The binder covers a patch that mixes flexible, greasy loop side chains, an acidic strand edge and a short helix with exposed backbone. The target is a Peptidase C39 family protein from Prevotellaceae, and the binder is an 87-residue miniprotein. Every structure here is a computer model, and every binding outcome is a prediction scored from such models, not a measurement.

Target sequence: MRITEIIKKVWERLRRFPCYIQSDMMDSRPAALASMASYYGKRYSLSELRELCSPPGNGVSMQRIEDAARKIGFETQSIKTTIARLCRKNPIPCILLWDNARFVVLYDIRKSLLTGQRYFYISDPSCGRMKVNENEFCLYWCNEDGEGIALLMTPSV

Starting binder sequence: MLSREEKLRNLEAALELFREYRRRYGRNAPYPERKARREFRRKYGEGYAYFASYMPYRGRPRRYGPRPFTDEEFEALLEREIEELRR

Computed backbone of the complex, before any changes:
Amino acid sequence: MRITEIIKKVWERLRRFPCYIQSDMMDSRPAALASMASYYGKRYSLSELRELCSPPGNGVSMQRIEDAARKIGFETQSIKTTIARLCRKNPIPCILLWDNARFVVLYDIRKSLLTGQRYFYISDPSCGRMKVNENEFCLYWCNEDGEGIALLMTPSV
Amino acid sequence: MLSREEKLRNLEAALELFREYRRRYGRNAPYPERKARREFRRKYGEGYAYFASYMPYRGRPRRYGPRPFTDEEFEALLEREIEELRR
């Protein structure tokens, strides 16, 4: 693949990654799942995914979103890890437990050639696609131990 | 899906959290540090999710839907949602 084609594909991903907006301020799970599914060519309505994430949507348990993901044809793996290990694994796209309260999709990690700083590209159901630097990413994703939780999703077949 | 009563409790907690945040840190205070956020999560439970959907993006341009841009707009949104559920 030529360098120009690689740059074009990266640019298209950064501009076009699915970002479903949550219809309920309390629940980012259906929209995060919809964005993941759309990336893999599967389309589900937010109503369908909301039902799969029910019943009670209280708390930030990964279990409900994992169960829903499995029902729509994904294998899932929850991991707790550091930013450095996350970047090395580069398991994009994946769902992140954001601020221990909500779910967003990490869909790209890039390093600036000019500054050497990393940038993280987030599809957030509350506000759309956004870019955050590593300090902001750590502030929103990591706990006091320097680790965050990511949900890896891959199609089952 | 949350019941009307559960949603109301969560919105009331979110409004109380926002007002405590403002009292403690003042207007336009930066995004809370992890210790403060952990305390808020413990104290306000699911209501924290409303606060968390706003605070990281405070002051950023509006991109989608009726997401509030200012502290005053966020407080008004919570108050309006609470009033609608109480009717």
């Amino acid at each position: 693949m030529r360098i120009t084609e690689i740059i074009k594909k990266v640019w298209e991903r950064l501009r076009r990654f699915p970002c479903y907006i949550q219809s309920d301020m309390m629940d980012s799970r259906p929209a995060a799942l919809a964005s993941m599914a759309s990336y893999y060519g599967k389309r589900y309505s937010l109503s369908e995914l909301r039902e799969l994430c029910s019943p009670p949507g209280n708390g930030v348990s990964m279990q409900r979103i994992e169960d829903a993901a499995r029902k729509i044809g994904f294998e899932t793996q929850s991991i707790k890890t550091t930013i450095a290990r996350l970047c090395r694994k580069n398991p994009i796209p994946c769902i992140l437990l954001w601020d221990n309260a909500r779910f967003v999709v990490l869909y790209d990690i890039r390093k600036s050639l000019l500054t050497g700083q990393r940038y993280f590209y987030i599809s957030d159901p509350s506000c759309g696609r956004m870019k955050v630097n590593e300090n902001e990413f750590c502030l929103y994703w990591c706990n006091e131990d320097g680790e965050g939780i990511a949900l890896l999703m891959t199609p089952s077949v | 899906m949350l019941s009307r009563e559960e949603k109301l409790r969560n919105l009331e907690a979110a409004l109380e959290l926002f007002r405590e945040y403002r009292r403690r840190y003042g207007r336009n205070a930066p995004y809370p540090e992890r210790k403060a956020r952990r305390e808020f999560r413990r104290k306000y439970g699911e209501g924290y999710a409303y606060f968390a959907s706003y605070m990281p993006y405070r002051g950023r341009p509006r991109r989608y839907g009726p997401r509030p841009f200012t502290d005053e707009e966020f407080e008004a949104l919570l108050e309006r949602e609470i009033e609608e559920l109480r009717r």

On the target, Met25 and Met26 form the greasy loop, Asp99 and Asn100 sit at the acidic edge, and Cys138 to Tyr140 lie in the helix. Nearby, Asp124, Cys127 and Met130 line a groove between strands. In the starting model, binder helix 2 sends arginines toward Asp99 and Glu144, while Tyr48 and Tyr57 reach Asp99 and Asp124. This starting binder is the first template; a design that is predicted to beat the template replaces it.

## Design 1: R41S, P56V, R60Y

In the template, Arg41 on helix 2 forms a salt bridge with target Asp99 and rests against Asn100. In the loop after helix 3, Pro56 contacts Tyr140, including through its backbone, and Arg60 pairs with Glu136. Is the variant with all three swaps worse at binding the target than the template?

Result: Yes, it is predicted to be far worse, so the template stays. The model no longer settles on a trustworthy placement, so no new contacts can be read. A likely contributor is charge: serine and tyrosine cannot replace the two arginine salt bridges. The share owed to P56V is unknown.

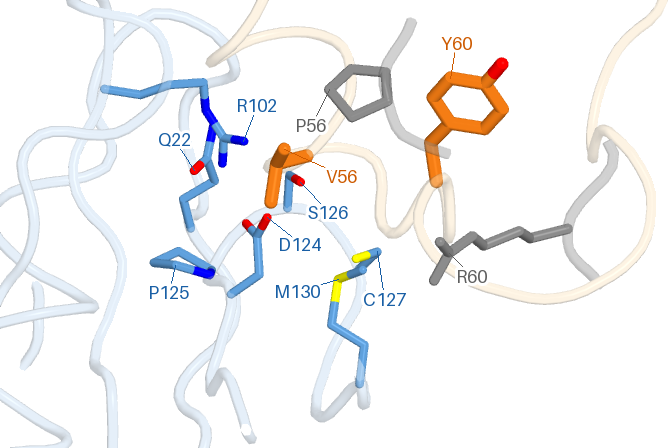
Close-up of R60Y and P56V, with the variant laid onto the earlier design's pose; old side chains are gray, new ones orange, and target residues, including Arg102, Asp124 and Met130, blue. These views use one predicted model apiece and draw its polar contacts as dashes; the text goes by what most predictions agree on, which may be fewer bonds.

## Design 2: Y64E, F69Y

Both positions are in the long loop before helix 4. Tyr64 only grazes target Cys127, Gly128 and Arg129, and Phe69 has no lasting contact. Does this pair of swaps weaken the interaction between the binder and the target?

Result: No, the interaction is predicted to tighten, and this design becomes the template. Neither new side chain makes a lasting contact of its own. Instead, Arg37 now rests against Asp99 and Ala49 against Met26. The contacts don't explain the gain directly, and the two swaps can't be separated.

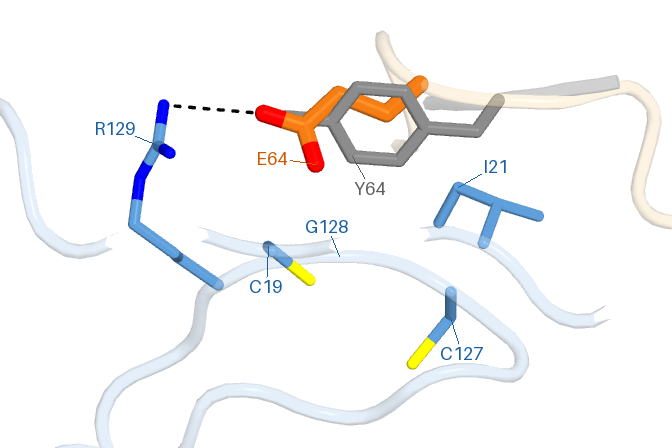
Close-up of Y64E near target residues Cys127, Gly128 and Arg129.

## Design 3: Y31M, E46Q, A49W, E64Y

Tyr31, in the loop before helix 2, hydrogen-bonds to Asp99 and lies against Tyr140. On helix 3, Glu46 bonds to the backbone of Gly59, and the small Ala49 touches Met26. Glu64 has no lasting contact. True or false: compared with the template, these four swaps change binding to the target very little.

Result: False; binding is predicted to deteriorate sharply, and the template stays. The modelled placement is too uncertain to show new contacts. One plausible factor is that methionine lacks the hydroxyl group that lets Tyr31 hydrogen-bond to Asp99, but four swaps arrive together and none can be singled out.

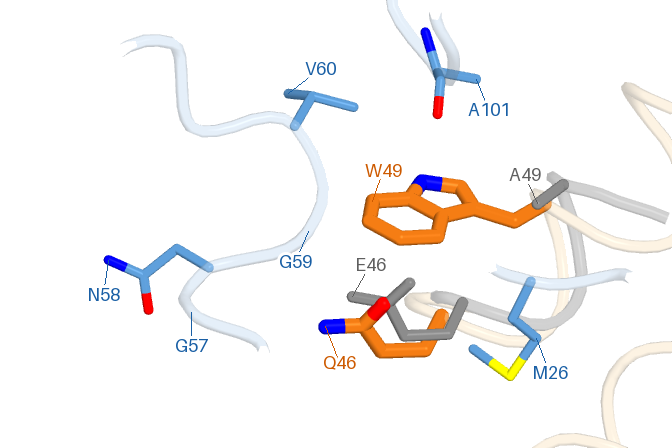
Close-up of A49W and E46Q near target residues Met26, Gly59 and Ala101.

## Design 4: Y31R, R34V, E64Q

Tyr31 is again the residue bonded to Asp99. Arg34, on helix 2, hydrogen-bonds to the backbone of Cys138 and Cys142 and lies against Asn143 and Glu144. Glu64 remains free of lasting contacts. Could these swaps weaken the interaction with the target?

Result: Yes, they likely weaken it, by a large predicted margin, and the template stays. No reliable interface emerges. Valine's side chain cannot hydrogen-bond, so losing Arg34's links to the target backbone probably hurts. The parts played by Y31R and E64Q stay open.

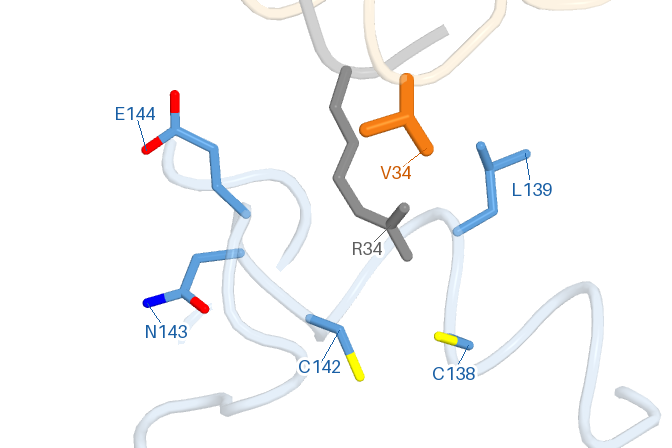
Close-up of R34V near target residues Cys138, Cys142 and Glu144.

## Design 5: R63P, E81R

Arg63 is in the long loop and Glu81 on helix 4. Neither holds a lasting contact with the target in the template. How would you describe the impact of the two swaps on binding?

Result: Negative, most likely, and strongly so in the prediction; the template stays. The model gives no dependable placement. Since neither original residue was engaged with the target, the contacts offer no explanation.

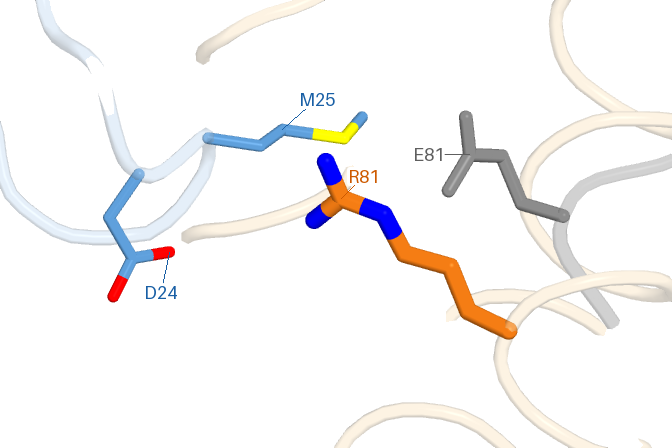
Close-up of E81R near target residues Asp24 and Met25.

## Design 6: E33P, G65R, E81R

E81R appears again, now beside E33P near the start of helix 2 and G65R in the long loop. All three original residues lack lasting target contacts. Can you tell me, please, whether binding to the target gets worse or better with this variant?

Result: Better, most likely, and the design becomes the template. Arg81 now lies against Met25, and the backbone of binder Met1 bonds to Ser54, although Arg37 loses its packing against Asp99. E81R is evidently tolerable in this company, but the gain can't be assigned to any one swap.

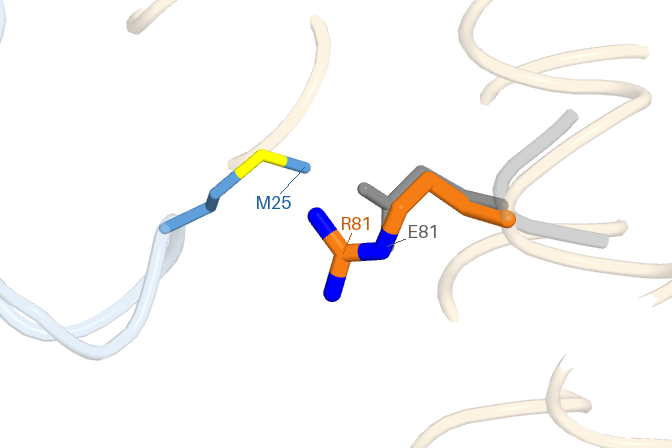
Close-up of E81R near target residue Met25.

## Design 7: R41K, E46Q, Y50E

Arg41 now hydrogen-bonds to the backbone of Asp99 and touches Asn100. On helix 3, Glu46 has no lasting contact, while Tyr50 covers Met26. Is this variant worse at binding the target than the template?

Result: Yes, it is predicted to be far worse, and the template stays. The placement is again unreliable. Y50E would put a charged side chain where an aromatic one covers greasy Met26, a plausible cause, though R41K may matter too.

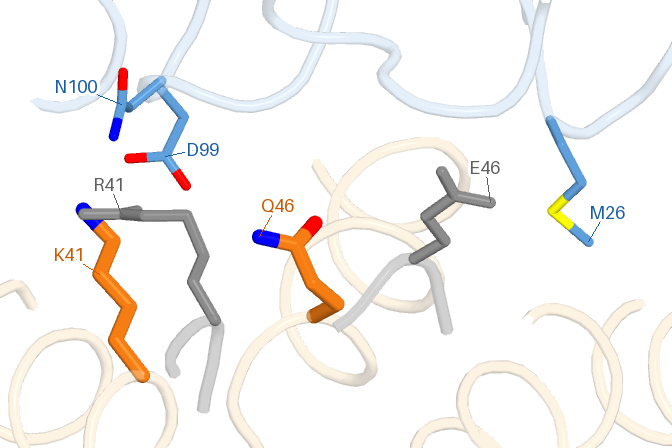
Close-up of R41K and E46Q near target residues Met26, Asp99 and Asn100.

## Design 8: F40L, P61I, R63P, A76E

Phe40 is on helix 2, Pro61 and Arg63 are in the long loop, and Ala76 is on helix 4. None has a lasting target contact. Do these swaps weaken the interaction between the binder and the target?

Result: No, the interaction is predicted to tighten, and this design becomes the template. The binder shifts its pose. Ile61 now nestles against Met130, Val132 and Glu136, and Pro63 against Cys127 and Met130. Binder Glu6 gains a salt bridge with target Arg64, while Arg34 loses its bond to the Cys138 backbone. The added nonpolar contact around Met130 probably helps, but the swaps are not isolated.

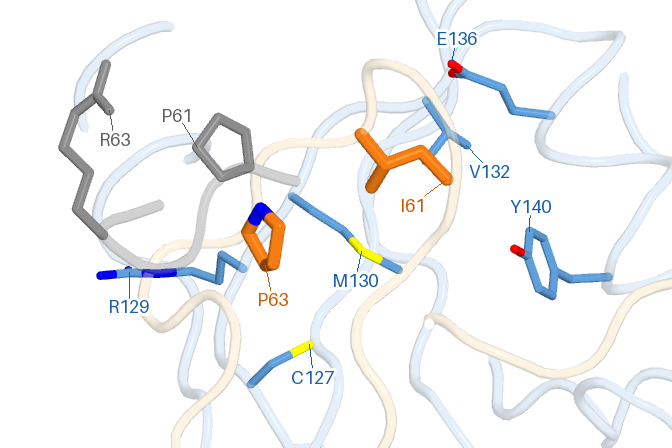
Close-up of P61I and R63P, with the old binder laid onto the new pose, near target residues Cys127, Met130 and Val132.

## Design 9: E6D, Y50H, P63D, R65M

Glu6, on helix 1, pairs with target Arg64, and Tyr50 covers Met26. Pro63 touches Cys127 and Met130. Arg65 lies against Ile21 and Cys127, and its backbone bonds to that of Cys127. True or false: compared with the template, these swaps change binding to the target very little.

Result: False; binding is predicted to deteriorate badly, and the template stays. No confident interface remains. Aspartate at 63 would bring charge to a largely nonpolar contact, which may contribute, but the other three swaps also alter contacting residues.

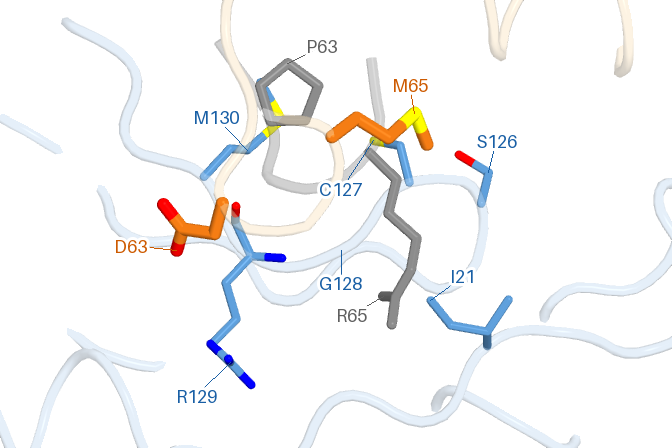
Close-up of R65M and P63D near target residues Ile21, Cys127 and Met130.

## Design 10: Y31E, A49L, Y54R, Y57F

Tyr31 hydrogen-bonds to Asp99 and Arg102. Ala49 touches Ala101. Tyr54, on helix 3, bonds to the backbone of Ser23 and covers Met26, while Tyr57 bonds to Trp98, Arg102 and Asp124. Could these swaps weaken the interaction with the target?

Result: Yes, they likely weaken it, by a large predicted margin, and the template stays. The model cannot place the binder dependably. Glutamate at 31 would sit near acidic Asp99, where like charges repel, one likely problem among four changes.

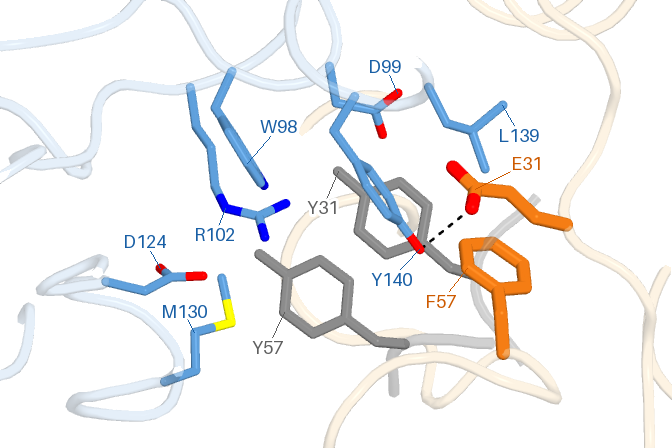
Close-up of Y57F and Y31E near target residues Trp98, Asp99, Arg102 and Asp124.

## Design 11: L2Q, Y50V

Leu2, near the binder's start, lightly brushes Arg29, Ser54 and Arg64. Tyr50 still covers Met26. How would you describe the impact of these two swaps on binding?

Result: Positive, most likely, and the design becomes the template. Gln2 makes only slight contact with Ser54 and Pro55, while Val50 keeps its hold on Met26, as suits a nonpolar side chain. Elsewhere, Tyr54 gains hydrogen bonds to Gln22 and the Met26 backbone, and Tyr69 meets Ser23. Which swap matters more is unresolved.

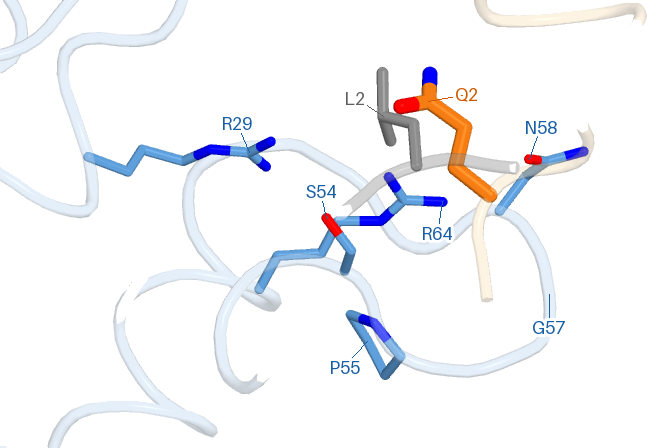
Close-up of L2Q near target residues Arg29, Ser54 and Pro55.

## Design 12: R37K, R38M, R41T, R58L

Three swaps fall on helix 2. Arg37 and Arg41 both form salt bridges with Asp99 and bond to target backbone, and Arg38 pairs with Glu144. Arg58, in the loop, just reaches Tyr140. Can you tell me, please, whether binding to the target gets worse or better with this variant?

Result: Worse, most likely, and by a wide predicted margin; the template stays. No trustworthy placement survives. Methionine and threonine carry no charge, so the loss of salt bridges to Glu144 and Asp99 is a reasonable suspect.

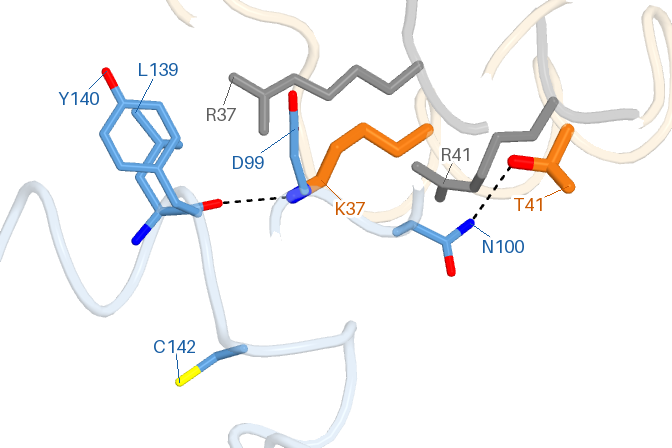
Close-up of R37K and R41T near target residues Asp99, Asn100 and Leu139.

## Design 13: Q2L, I61P

Gln2 makes slight contact with Ser54 and Pro55. Ile61 sits snugly against Met130, Val132 and Glu136. Is this variant worse at binding the target than the template?

Result: Yes, it is predicted to be far worse, and the template stays. Pro61 now only skims the same region, and Leu2 just meets Met26. Tyr54 also loses its hydrogen bonds to Gln22 and to the backbone of Ser23 and Met26. Weaker nonpolar contact at 61 probably contributes, although Q2L is not ruled out.

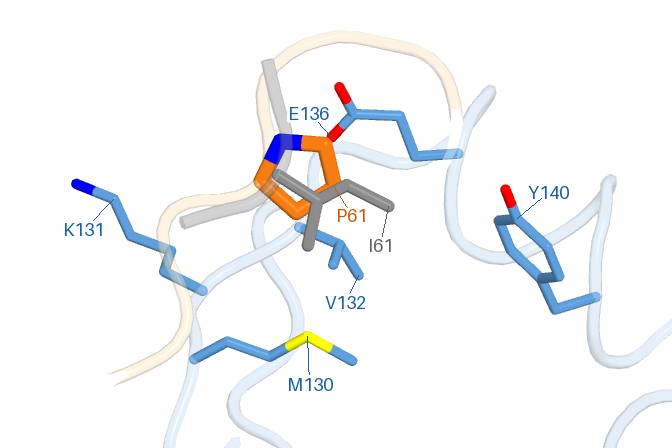
Close-up of I61P near target residues Met130, Val132 and Glu136.

## Design 14: Y54E, I61L

Tyr54 bonds to Gln22 and to the backbone of Ser23 and Met26, and also covers Met26. Ile61 fills the spot beside Met130 and Val132. Does this pair of swaps weaken the interaction between the binder and the target?

Result: Yes, it is predicted to weaken the interaction greatly, and the template stays. The pose shifts. Leu61 keeps Ile61's contacts and adds Tyr140, but Glu54 manages only a faint touch on Met25. The loss therefore seems to fit Y54E better, since a charged side chain suits the methionine loop poorly.

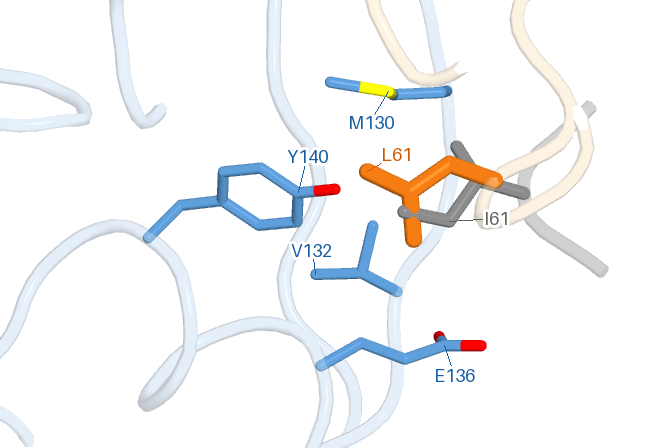
Close-up of I61L near target residues Met130, Val132, Glu136 and Tyr140.

## Design 15: L11N, R34K, I61K

Leu11, on helix 1, grazes Met26. Arg34 lies against Leu139 and bonds to the Cys142 backbone. Ile61 holds its place by Met130 and Val132. True or false: compared with the template, these swaps change binding to the target very little.

Result: False; binding is predicted to deteriorate severely, and the template stays. The interface can't be modelled with confidence. Lysine at 61 would set a charge against nonpolar Met130 and Val132, a probable handicap, but the other swaps may share the blame.

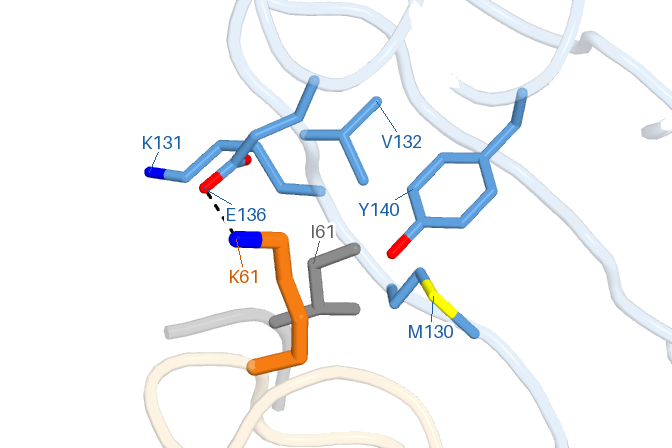
Close-up of I61K near target residues Met130, Val132 and Glu136.

## Design 16: Y31W, Y54F

Tyr31 bonds to Asp99 and lies against Tyr140. Tyr54 keeps its hydrogen bonds around Gln22, Ser23 and Met26. Could these swaps weaken the interaction with the target?

Result: Yes, they likely weaken it, again by a large predicted margin, and the template stays. Trp31 still lies against Asp99 and Tyr140 but loses the hydrogen bond, and Phe54 has no lasting contact at all. Both swaps remove a tyrosine hydroxyl, which is the likeliest common thread.

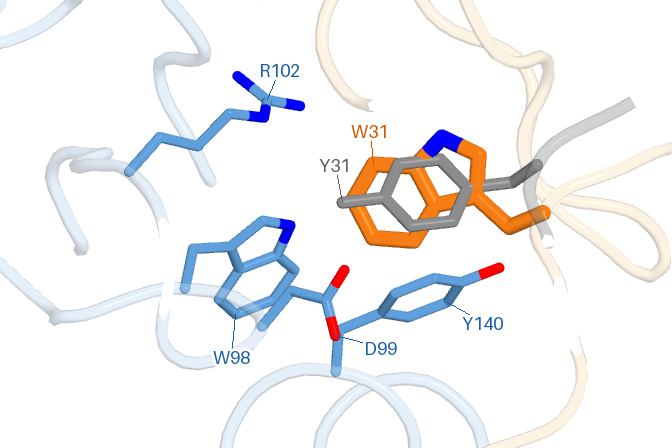
Close-up of Y31W near target residues Trp98, Asp99 and Tyr140.

## The best design and its lessons

The overall best is the design with L2Q and Y50V, together with the swaps carried forward before it. It is predicted to bind far better than the starting binder.

Final binder sequence: MQSREEKLRNLEAALELFREYRRRYGRNAPYPPRKARRELRRKYGEGYAVFASYMPYRGRIRPERPRPYTDEEFEELLERRIEELRR

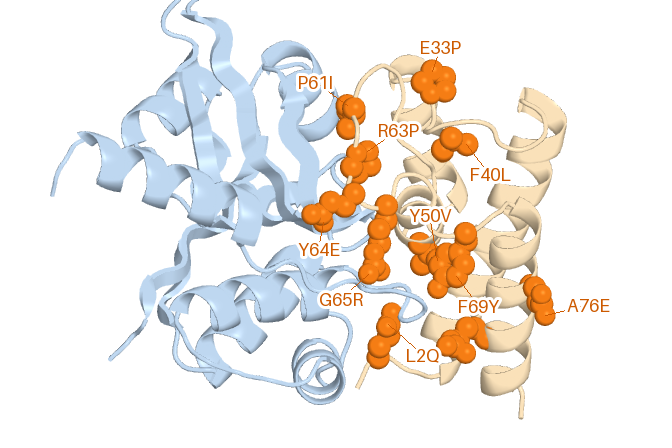
The whole final complex, with the target pale blue, the binder pale orange and the side chains that differ from the start shown as orange spheres.

For this target, the predictions favor an arginine-rich helix 2. Arg37 and Arg41 serve Asp99, Arg38 serves Glu144, and Arg34 reaches the Cys142 backbone. Every variant that changes one of them falls far behind, though always alongside other swaps.

They also favor tyrosines at 31, 54 and 57, where an aromatic ring and a hydroxyl work together; every replacement tried there belongs to a losing design. Position 50 is more forgiving: valine is accepted opposite Met26, while the designs with glutamate or histidine fail.

Near Met130, isoleucine at 61 and proline at 63 fit a nonpolar surface. Proline at 63 does appear in one losing design, so its value depends on context, and leucine at 61 remains untested alone. In the final model, Glu64 pairs with Arg129 and Arg81 with Asp24, matching opposite charges.

What the predictions advise against is charge beside the methionines, acid beside Asp99, and loss of the helix 2 arginines. Because nearly every design combines several swaps, these are patterns to test, not settled rules.